# Substitutions in a nanobody against a bacterial antibiotic biosynthesis monooxygenase

Target, antibiotic biosynthesis monooxygenase: MQALIVVATIVAKAGAEQQVEHALQKLIAPTRMEAGCIQYVLHRDLDQPGVFVFIETWQSRELHAQHMQSAHLAEYGRSVSGLVESWDVKLLNSLA

Starting binder, a nanobody numbered sequentially along its chain: QLQLQESGPGLVKPSETLSLTCTVSGGSINLRLYSWGWIRQPPGKGLEWIGHIILGGITFYEPSLENRVTISVDTSKNQFSLKLSSVTAADTAVYYCARRAPYIDEEHRGQGTLVTVSS

Predicted starting complex, target first:
Amino acid sequence: MQALIVVATIVAKAGAEQQVEHALQKLIAPTRMEAGCIQYVLHRDLDQPGVFVFIETWQSRELHAQHMQSAHLAEYGRSVSGLVESWDVKLLNSLA
Amino acid sequence: QLQLQESGPGLVKPSETLSLTCTVSGGSINLRLYSWGWIRQPPGKGLEWIGHIILGGITFYEPSLENRVTISVDTSKNQFSLKLSSVTAADTAVYYCARRAPYIDEEHRGQGTLVTVSS
């Protein structure tokens, strides 16, 4: 069974970069404890300090879906209310 | 502008199935970025979450309703739906369809439609 690759991008509003980064960092430990989480790594864009990227590996779409319903993700969403400019999530199959 | 509009019968007899459709305009149903679902408000009570559907067709339902509820999506019609079976008077409520953006705690809700369960 091929692992699921997820790329999530979060762009903080100007002036909220540190608050959003702090909130995203709080996701890391509880997410890594979830069933099916193989990799969960937060990155910051080299040129745009408010652009953050999670690169994730999950055992399945269903286990990633459980992550999307998790209490820690919901708490993250509340803590950054009004602070995020945009976001995107891509779910990927590896081709090579 | 994204708009969500509920439609369906306003009167349903006890023991029958309540069936509602949410038509989305001003944007596409994007299950990758958003969850799409239903909430209701019974008379004199607060809002109650019914359930939602996300990417992969995966659904989450309020535990007390999960044996009676089905949420589905028709992306070709840009619609999603609610079926709630075996209704009683306790299911009388204003029903809202909604889109949620989990990464920013944002909700976009329709105007709501009253469904009365009555003989």

Every structure and outcome here comes from a computer prediction of the interface, and none is measured.

## Round 1

Q: What does valine in place of the binder's Ala101, in CDR3, do?

A: Predicted affinity is lower. Ala101 rests against target Trp87, and the variant cannot be placed reliably. A branched side chain may be too bulky beside that ring.

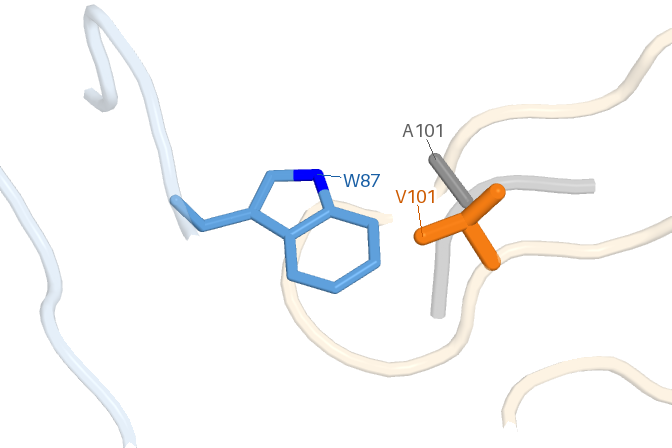
Valine (orange) in place of Ala101 (gray), with target Trp87 (blue). The close-ups each come from a single predicted structure, whose polar contacts are dashed; the description keeps to bonds found in a majority of the models.

## Round 2

Q: How does the binder fare with phenylalanine in place of Arg32 (CDR1) and glutamine in place of Phe60 (CDR2)?

A: It comes out behind in the prediction. Arg32 forms a salt bridge with target Asp88 and hydrogen-bonds to target Val89's backbone, while Phe60 covers target Ala65 and Gln69. The variant's position is uncertain, but losing either the charge or the nonpolar cover could matter.

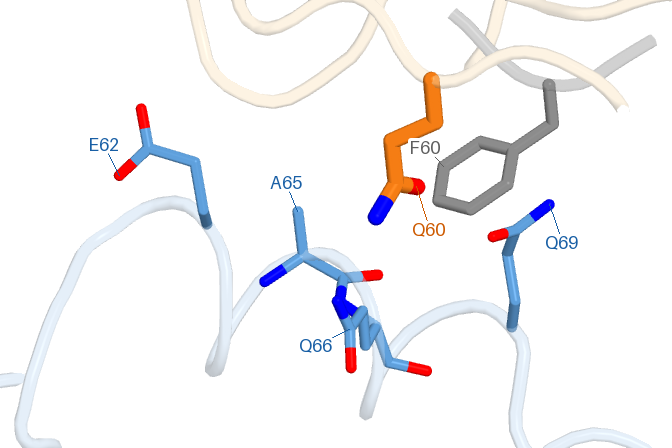
Glutamine in place of Phe60, with target Glu62, Ala65, Gln66 and Gln69.

## Round 3

Q: What about lysine in place of Pro102 and aspartate in place of Ile104, both in CDR3?

A: The pair is predicted to impair binding. Pro102 only grazes the target, but Ile104 lies against target Val84 and Trp87. No dependable arrangement emerges, perhaps because that hydrophobic patch poorly accommodates a charge.

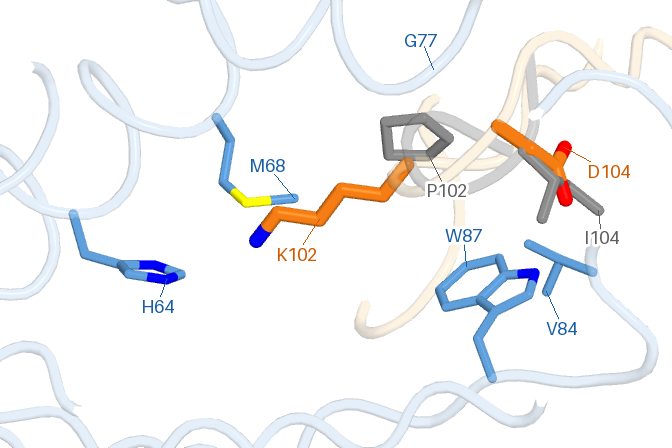
Lysine in place of Pro102 and aspartate in place of Ile104, with target Met68, Val84 and Trp87.

## Round 4

Q: What follows from methionine in place of Arg32 and phenylalanine in place of Pro102?

A: Predicted affinity is lower, with no trustworthy placement. Methionine cannot keep the salt bridge to target Asp88, and phenylalanine adds bulk where proline skims target Met68 and Gly77. Either could be responsible.

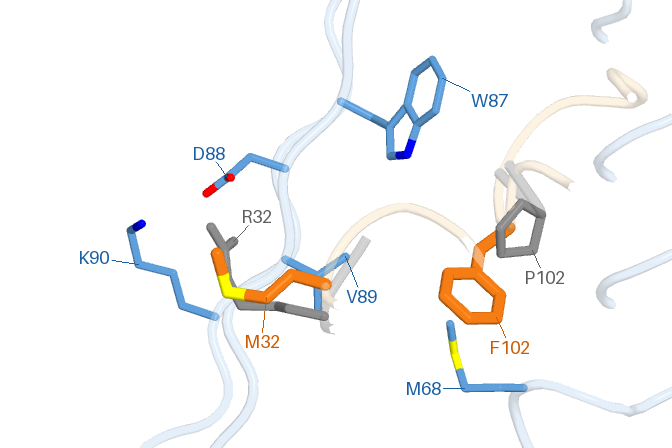
Methionine in place of Arg32 and phenylalanine in place of Pro102, with target Met68 and Asp88.

## Round 5

Q: How does phenylalanine in place of Asp105, in CDR3, compare?

A: It comes out behind in the prediction. Asp105 sits against target Gly77 and Arg78. The new contacts are unclear, though a large ring may not fit there.

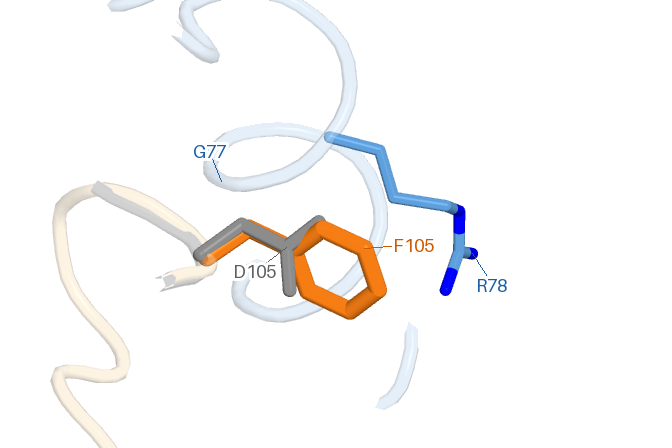
Phenylalanine in place of Asp105, with target Gly77 and Arg78.

## Round 6

Q: What happens with leucine in place of Phe60 and histidine in place of Pro102?

A: Predicted affinity is higher, and both substitutions enter the running best. Leu60 keeps the contacts with target Ala65 and Gln69. His102 settles against target Met68, and the backbones of binder His102 and Leu33 gain hydrogen bonds to target Trp87. Replacing rigid proline may let the loop seat better, but neither substitution is tested alone.

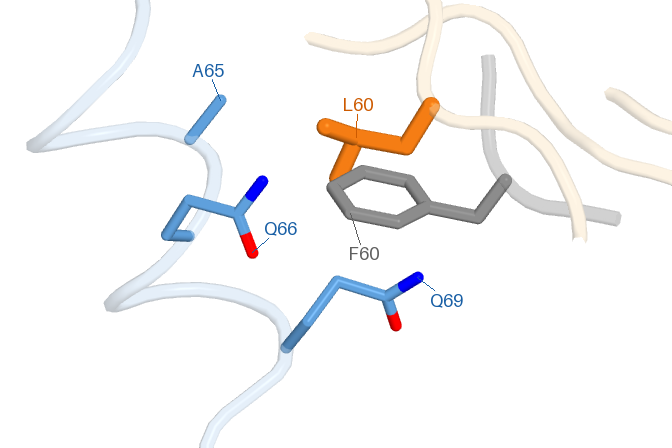
Leucine in place of Phe60, with target Ala65, Gln66 and Gln69.

## Round 7

Q: What is the effect of aspartate in place of Leu55, in CDR2?

A: It is predicted to impair binding. Leucine's contacts with target Val89 and Leu91 give way to a salt bridge with target Arg61, while binder Arg32 loses its bridge to target Asp88. The new charge pair apparently does not repay those losses.

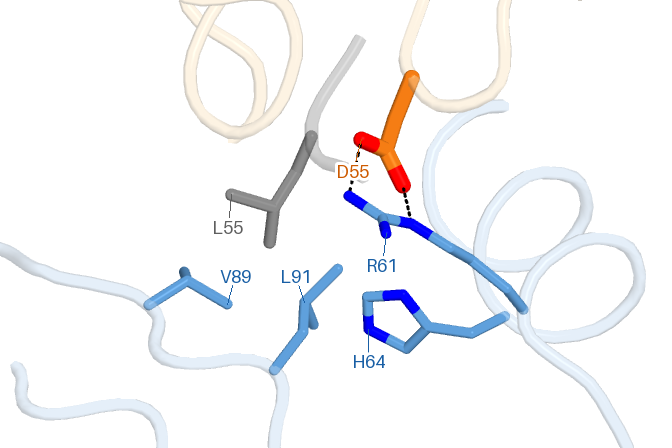
Aspartate in place of Leu55, with target Arg61, Val89 and Leu91.

## Round 8

Q: What about valine in place of Leu33, in CDR1, and methionine in place of Leu55?

A: Predicted affinity is far lower, and the complex is unresolved. Leu33 meets target Trp87, and Leu55 meets target Val89 and Leu91. Both replacements are hydrophobic, which suggests that shape also matters along this strand.

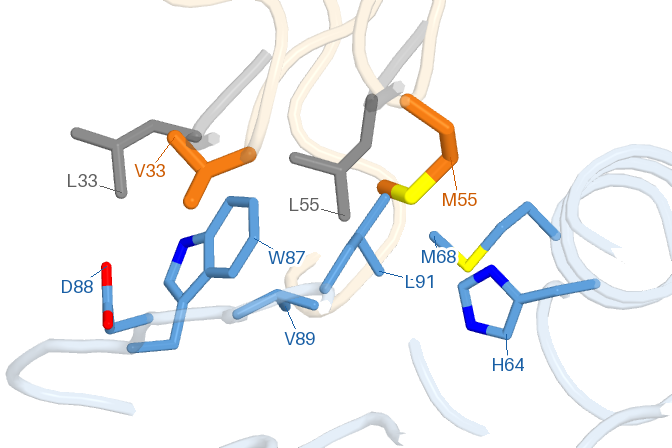
Valine in place of Leu33 and methionine in place of Leu55, with target Trp87, Val89 and Leu91.

## Round 9

Q: How do phenylalanine in place of Arg32 and glutamine in place of Asp105 fare?

A: They come out far behind in the prediction, without a credible docking. The pair removes the charges beside target Asp88 and Arg78, which may cost electrostatic attraction, though each substitution's share is unknown.

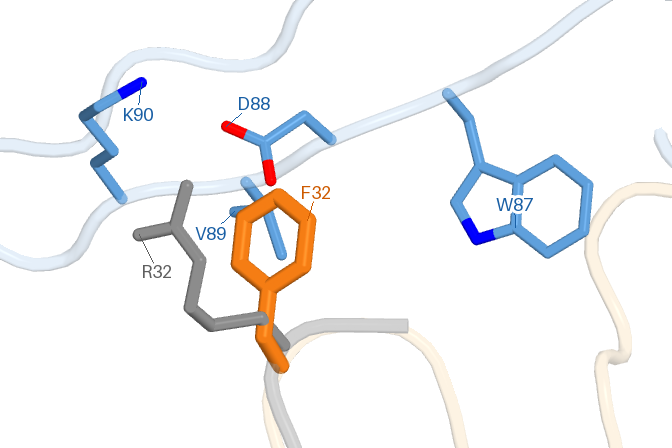
Phenylalanine in place of Arg32, with target Asp88, Val89 and Lys90.

## Round 10

Q: What comes of histidine in place of Arg32 and serine in place of Ala101?

A: Predicted affinity is lower. The binder shifts: where arginine pairs with target Asp88, histidine instead hydrogen-bonds to target His64 and touches nearby residues. Ser101 still meets target Trp87, but binder Leu33 loses its hydrogen bond there. The new arrangement seems a poor trade.

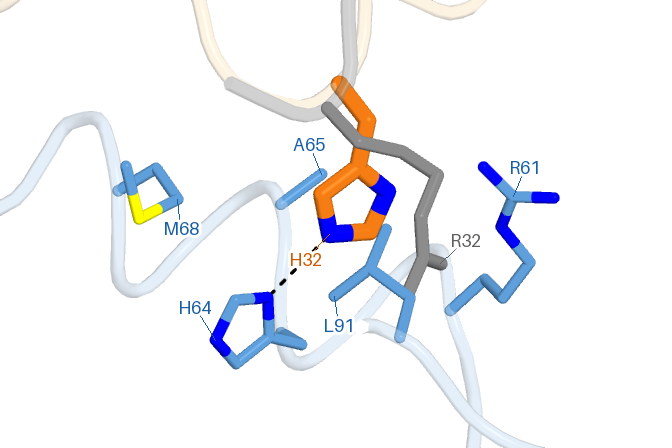
Histidine in place of Arg32, with target Arg61, His64, Ala65 and Leu91.

## Round 11

Q: What do threonine in place of Leu33 and leucine in place of Tyr103, in CDR3, do?

A: They are predicted to impair binding severely. Tyr103 nestles among target Ala8, Ile10, Met68, Leu73, Tyr76, Trp87 and Val89. The variant has no reliable placement, but leucine probably underfills this pocket, and threonine offers target Trp87 less nonpolar surface.

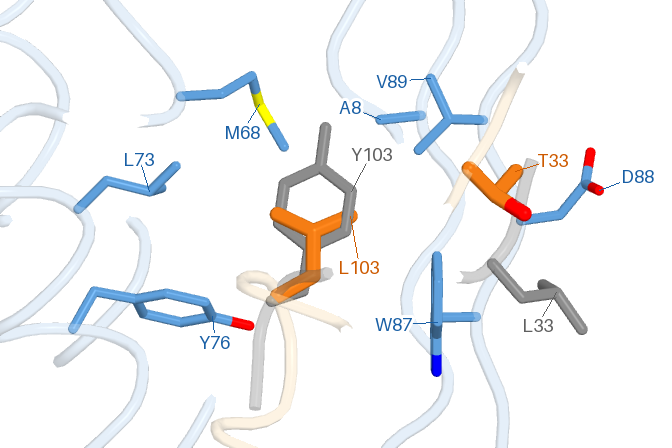
Threonine in place of Leu33 and leucine in place of Tyr103, with target Met68, Leu73 and Trp87.

## Round 12

Q: And phenylalanine in place of Leu60, with glycine in place of Tyr103?

A: Predicted affinity is much lower, and the binder's position is uncertain. The starting design accommodates Phe60 against target Ala65 and Gln69, so emptying the tyrosine's pocket is the likelier cause.

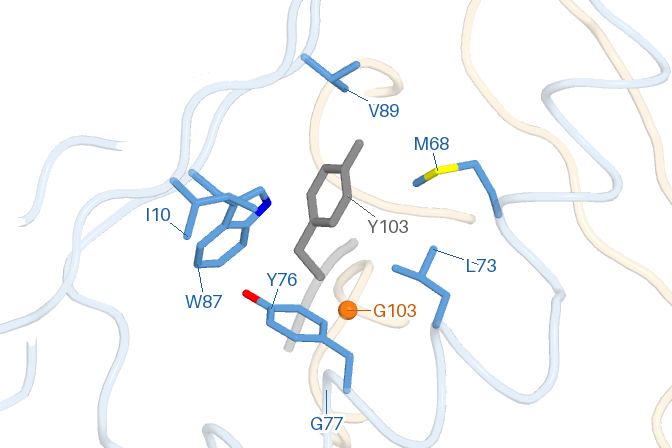
Glycine in place of Tyr103, with target Ile10, Met68, Leu73 and Trp87.

## Round 13

Q: What happens with valine in place of Leu55 and methionine in place of Ala101?

A: The variant comes out far behind in the prediction, with no dependable contacts to read. Valine may fall short of target Val89 and Leu91, while methionine may crowd target Trp87.

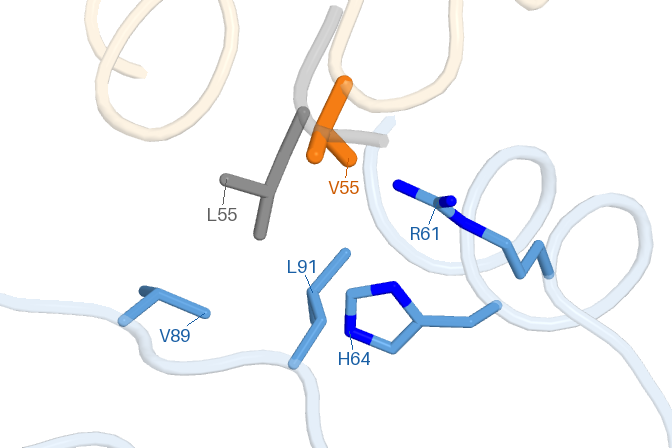
Valine in place of Leu55, with target Val89 and Leu91.

## Round 14

Q: How do phenylalanine in place of Ile58 and tyrosine in place of Leu60, both in CDR2, compare?

A: Predicted affinity is about the same, so neither is kept. Position 58 still touches target Arg61, Glu62 and Ala65, and position 60 still touches target Ala65 and Gln69. This helix face seems to accept rings without rewarding them.

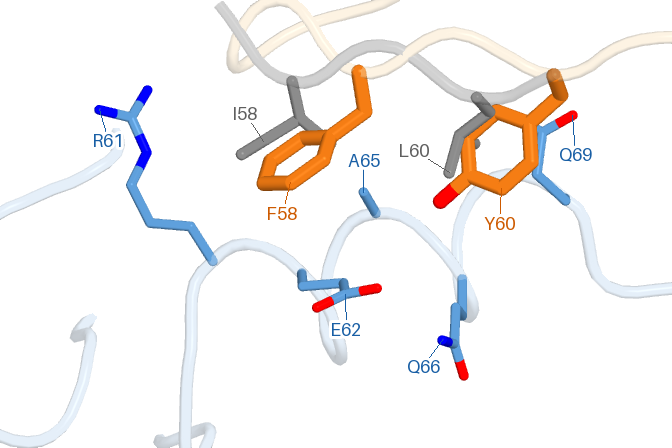
Phenylalanine in place of Ile58 and tyrosine in place of Leu60, with target Glu62, Ala65 and Gln69.

## Round 15

Q: What follows from aspartate in place of Gly56, in CDR2, and glycine in place of Asp105?

A: The pair is predicted to improve binding and joins the running best. Position 56 trades a backbone hydrogen bond to target Arg61 for a glancing touch, and position 105 leaves target Arg78 to brush target Gly77. Binder Arg32 exchanges its bridge to target Asp88 for contacts with target Val89. These changes do not clearly explain the gain.

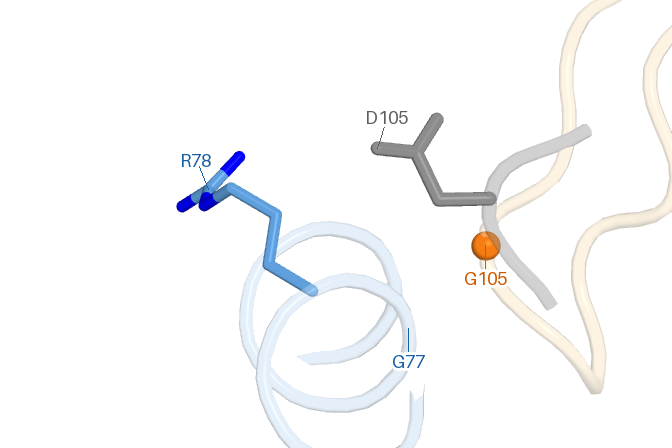
Glycine in place of Asp105, with target Gly77 and Arg78.

## Round 16

Q: What does glycine in place of His52, in CDR2, do?

A: It comes out ahead in the prediction and is carried forward. His52 by now hardly reaches target Gln69, and glycine makes no lasting contact. However, binder Ile54 gains contact with target Ala65 and Gln69, and binder Leu55 with target Met68. Removing the ring may let these neighbors settle onto the helix.

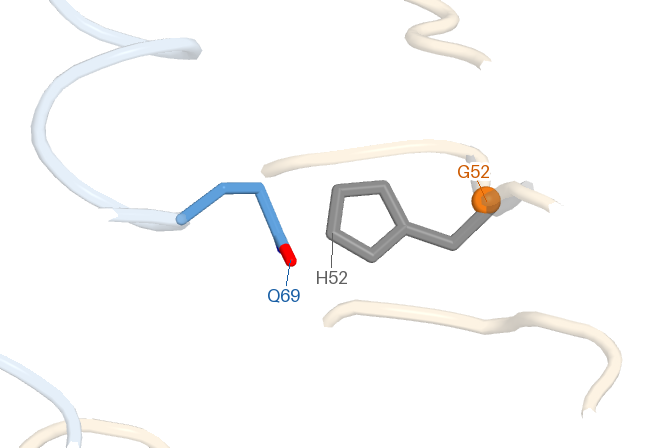
Glycine in place of His52, with target Gln69.

## Round 17

Q: What about histidine in place of Leu55 and phenylalanine in place of Leu60?

A: Predicted affinity is far lower. Position 55 leaves target Met68 for target Arg61, Ala65 and Leu91, adding a hydrogen bond to target His64. Position 60 keeps target Gln69 but loses target Ala65 and Gln66. The new contacts apparently cannot replace the leucines' fit.

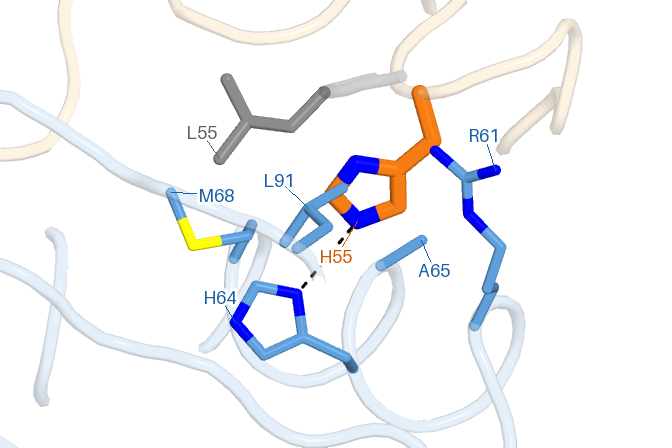
Histidine in place of Leu55, with target Arg61, His64, Met68 and Leu91.

## Round 18

Q: How do glycine in place of Asp56 and methionine in place of Ile104 fare?

A: Predicted affinity is far higher, and both are kept. Gly56 gives up the salt bridge that aspartate by now makes with target Arg61 but retains a backbone hydrogen bond to it. Met104 touches target Val84 and Trp87, as isoleucine does, and binder Arg32 regains its bonds to target Asp88 and Val89. Flexible methionine may fit better, or glycine may ease the loop's seating, but the two effects cannot be separated.

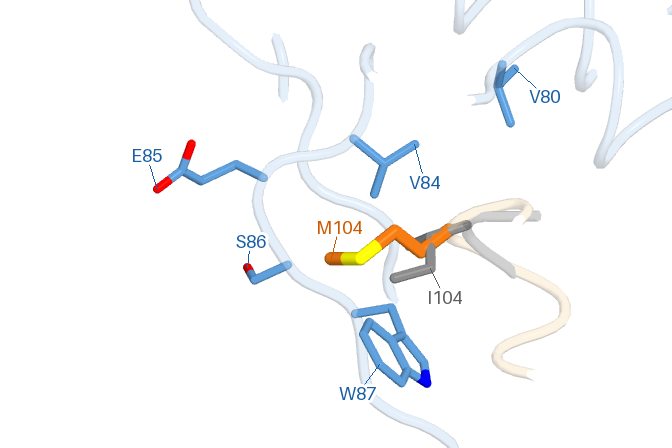
Methionine in place of Ile104, with target Val80, Val84 and Trp87.

## The resulting design

The overall best is the design from round 18: QLQLQESGPGLVKPSETLSLTCTVSGGSINLRLYSWGWIRQPPGKGLEWIGGIILGGITLYEPSLENRVTISVDTSKNQFSLKLSSVTAADTAVYYCARRAHYMGEEHRGQGTLVTVSS

It comes out far ahead of the start in the prediction, with a confidently modelled interface. It carries Gly52, Leu60, His102, Met104 and Gly105, while position 56 is back to its original glycine.

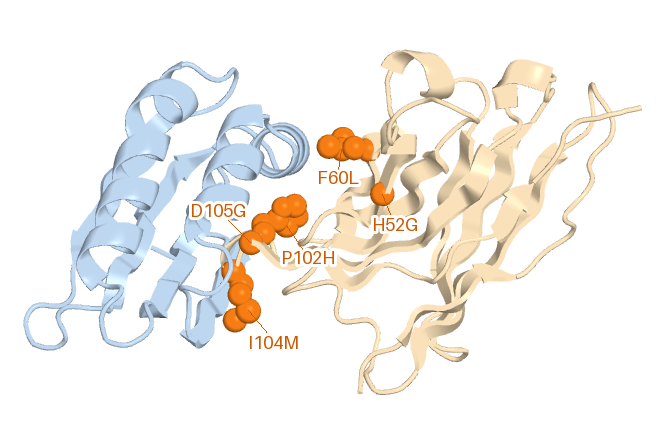
The whole final complex, with the target pale blue, the binder pale orange and side chains that differ from the start as orange spheres.

## What this target wants

The predictions favor a hydrophobic interface around target Met68, Trp87 and Val89. In the binder's CDR3, that means a large aromatic Tyr103 in the pocket, a small Ala101 beside target Trp87, and a nonpolar residue at 104 against target Val84. His102, Met104 and Gly105 belong to favored combinations, though none is tested alone.

In CDR1, they favor Arg32 near target Asp88 and the backbone of target Val89, with leucine at 33. In CDR2, they favor nonpolar Ile54, Leu55, Ile58 and Leu60 along the target helix, with glycine apparently making room at 52. Rings at 58 and 60 are tolerated together but bring no gain.

The predictions disfavor aspartate at 55, valine at 101 and phenylalanine at 105, each on its own. Every pair that replaces Arg32, Leu33, Leu55 or Tyr103 also falls behind, as does the pair that puts charges at 102 and 104. An added salt bridge or hydrogen bond is not favored here when it displaces well-fitted nonpolar contacts.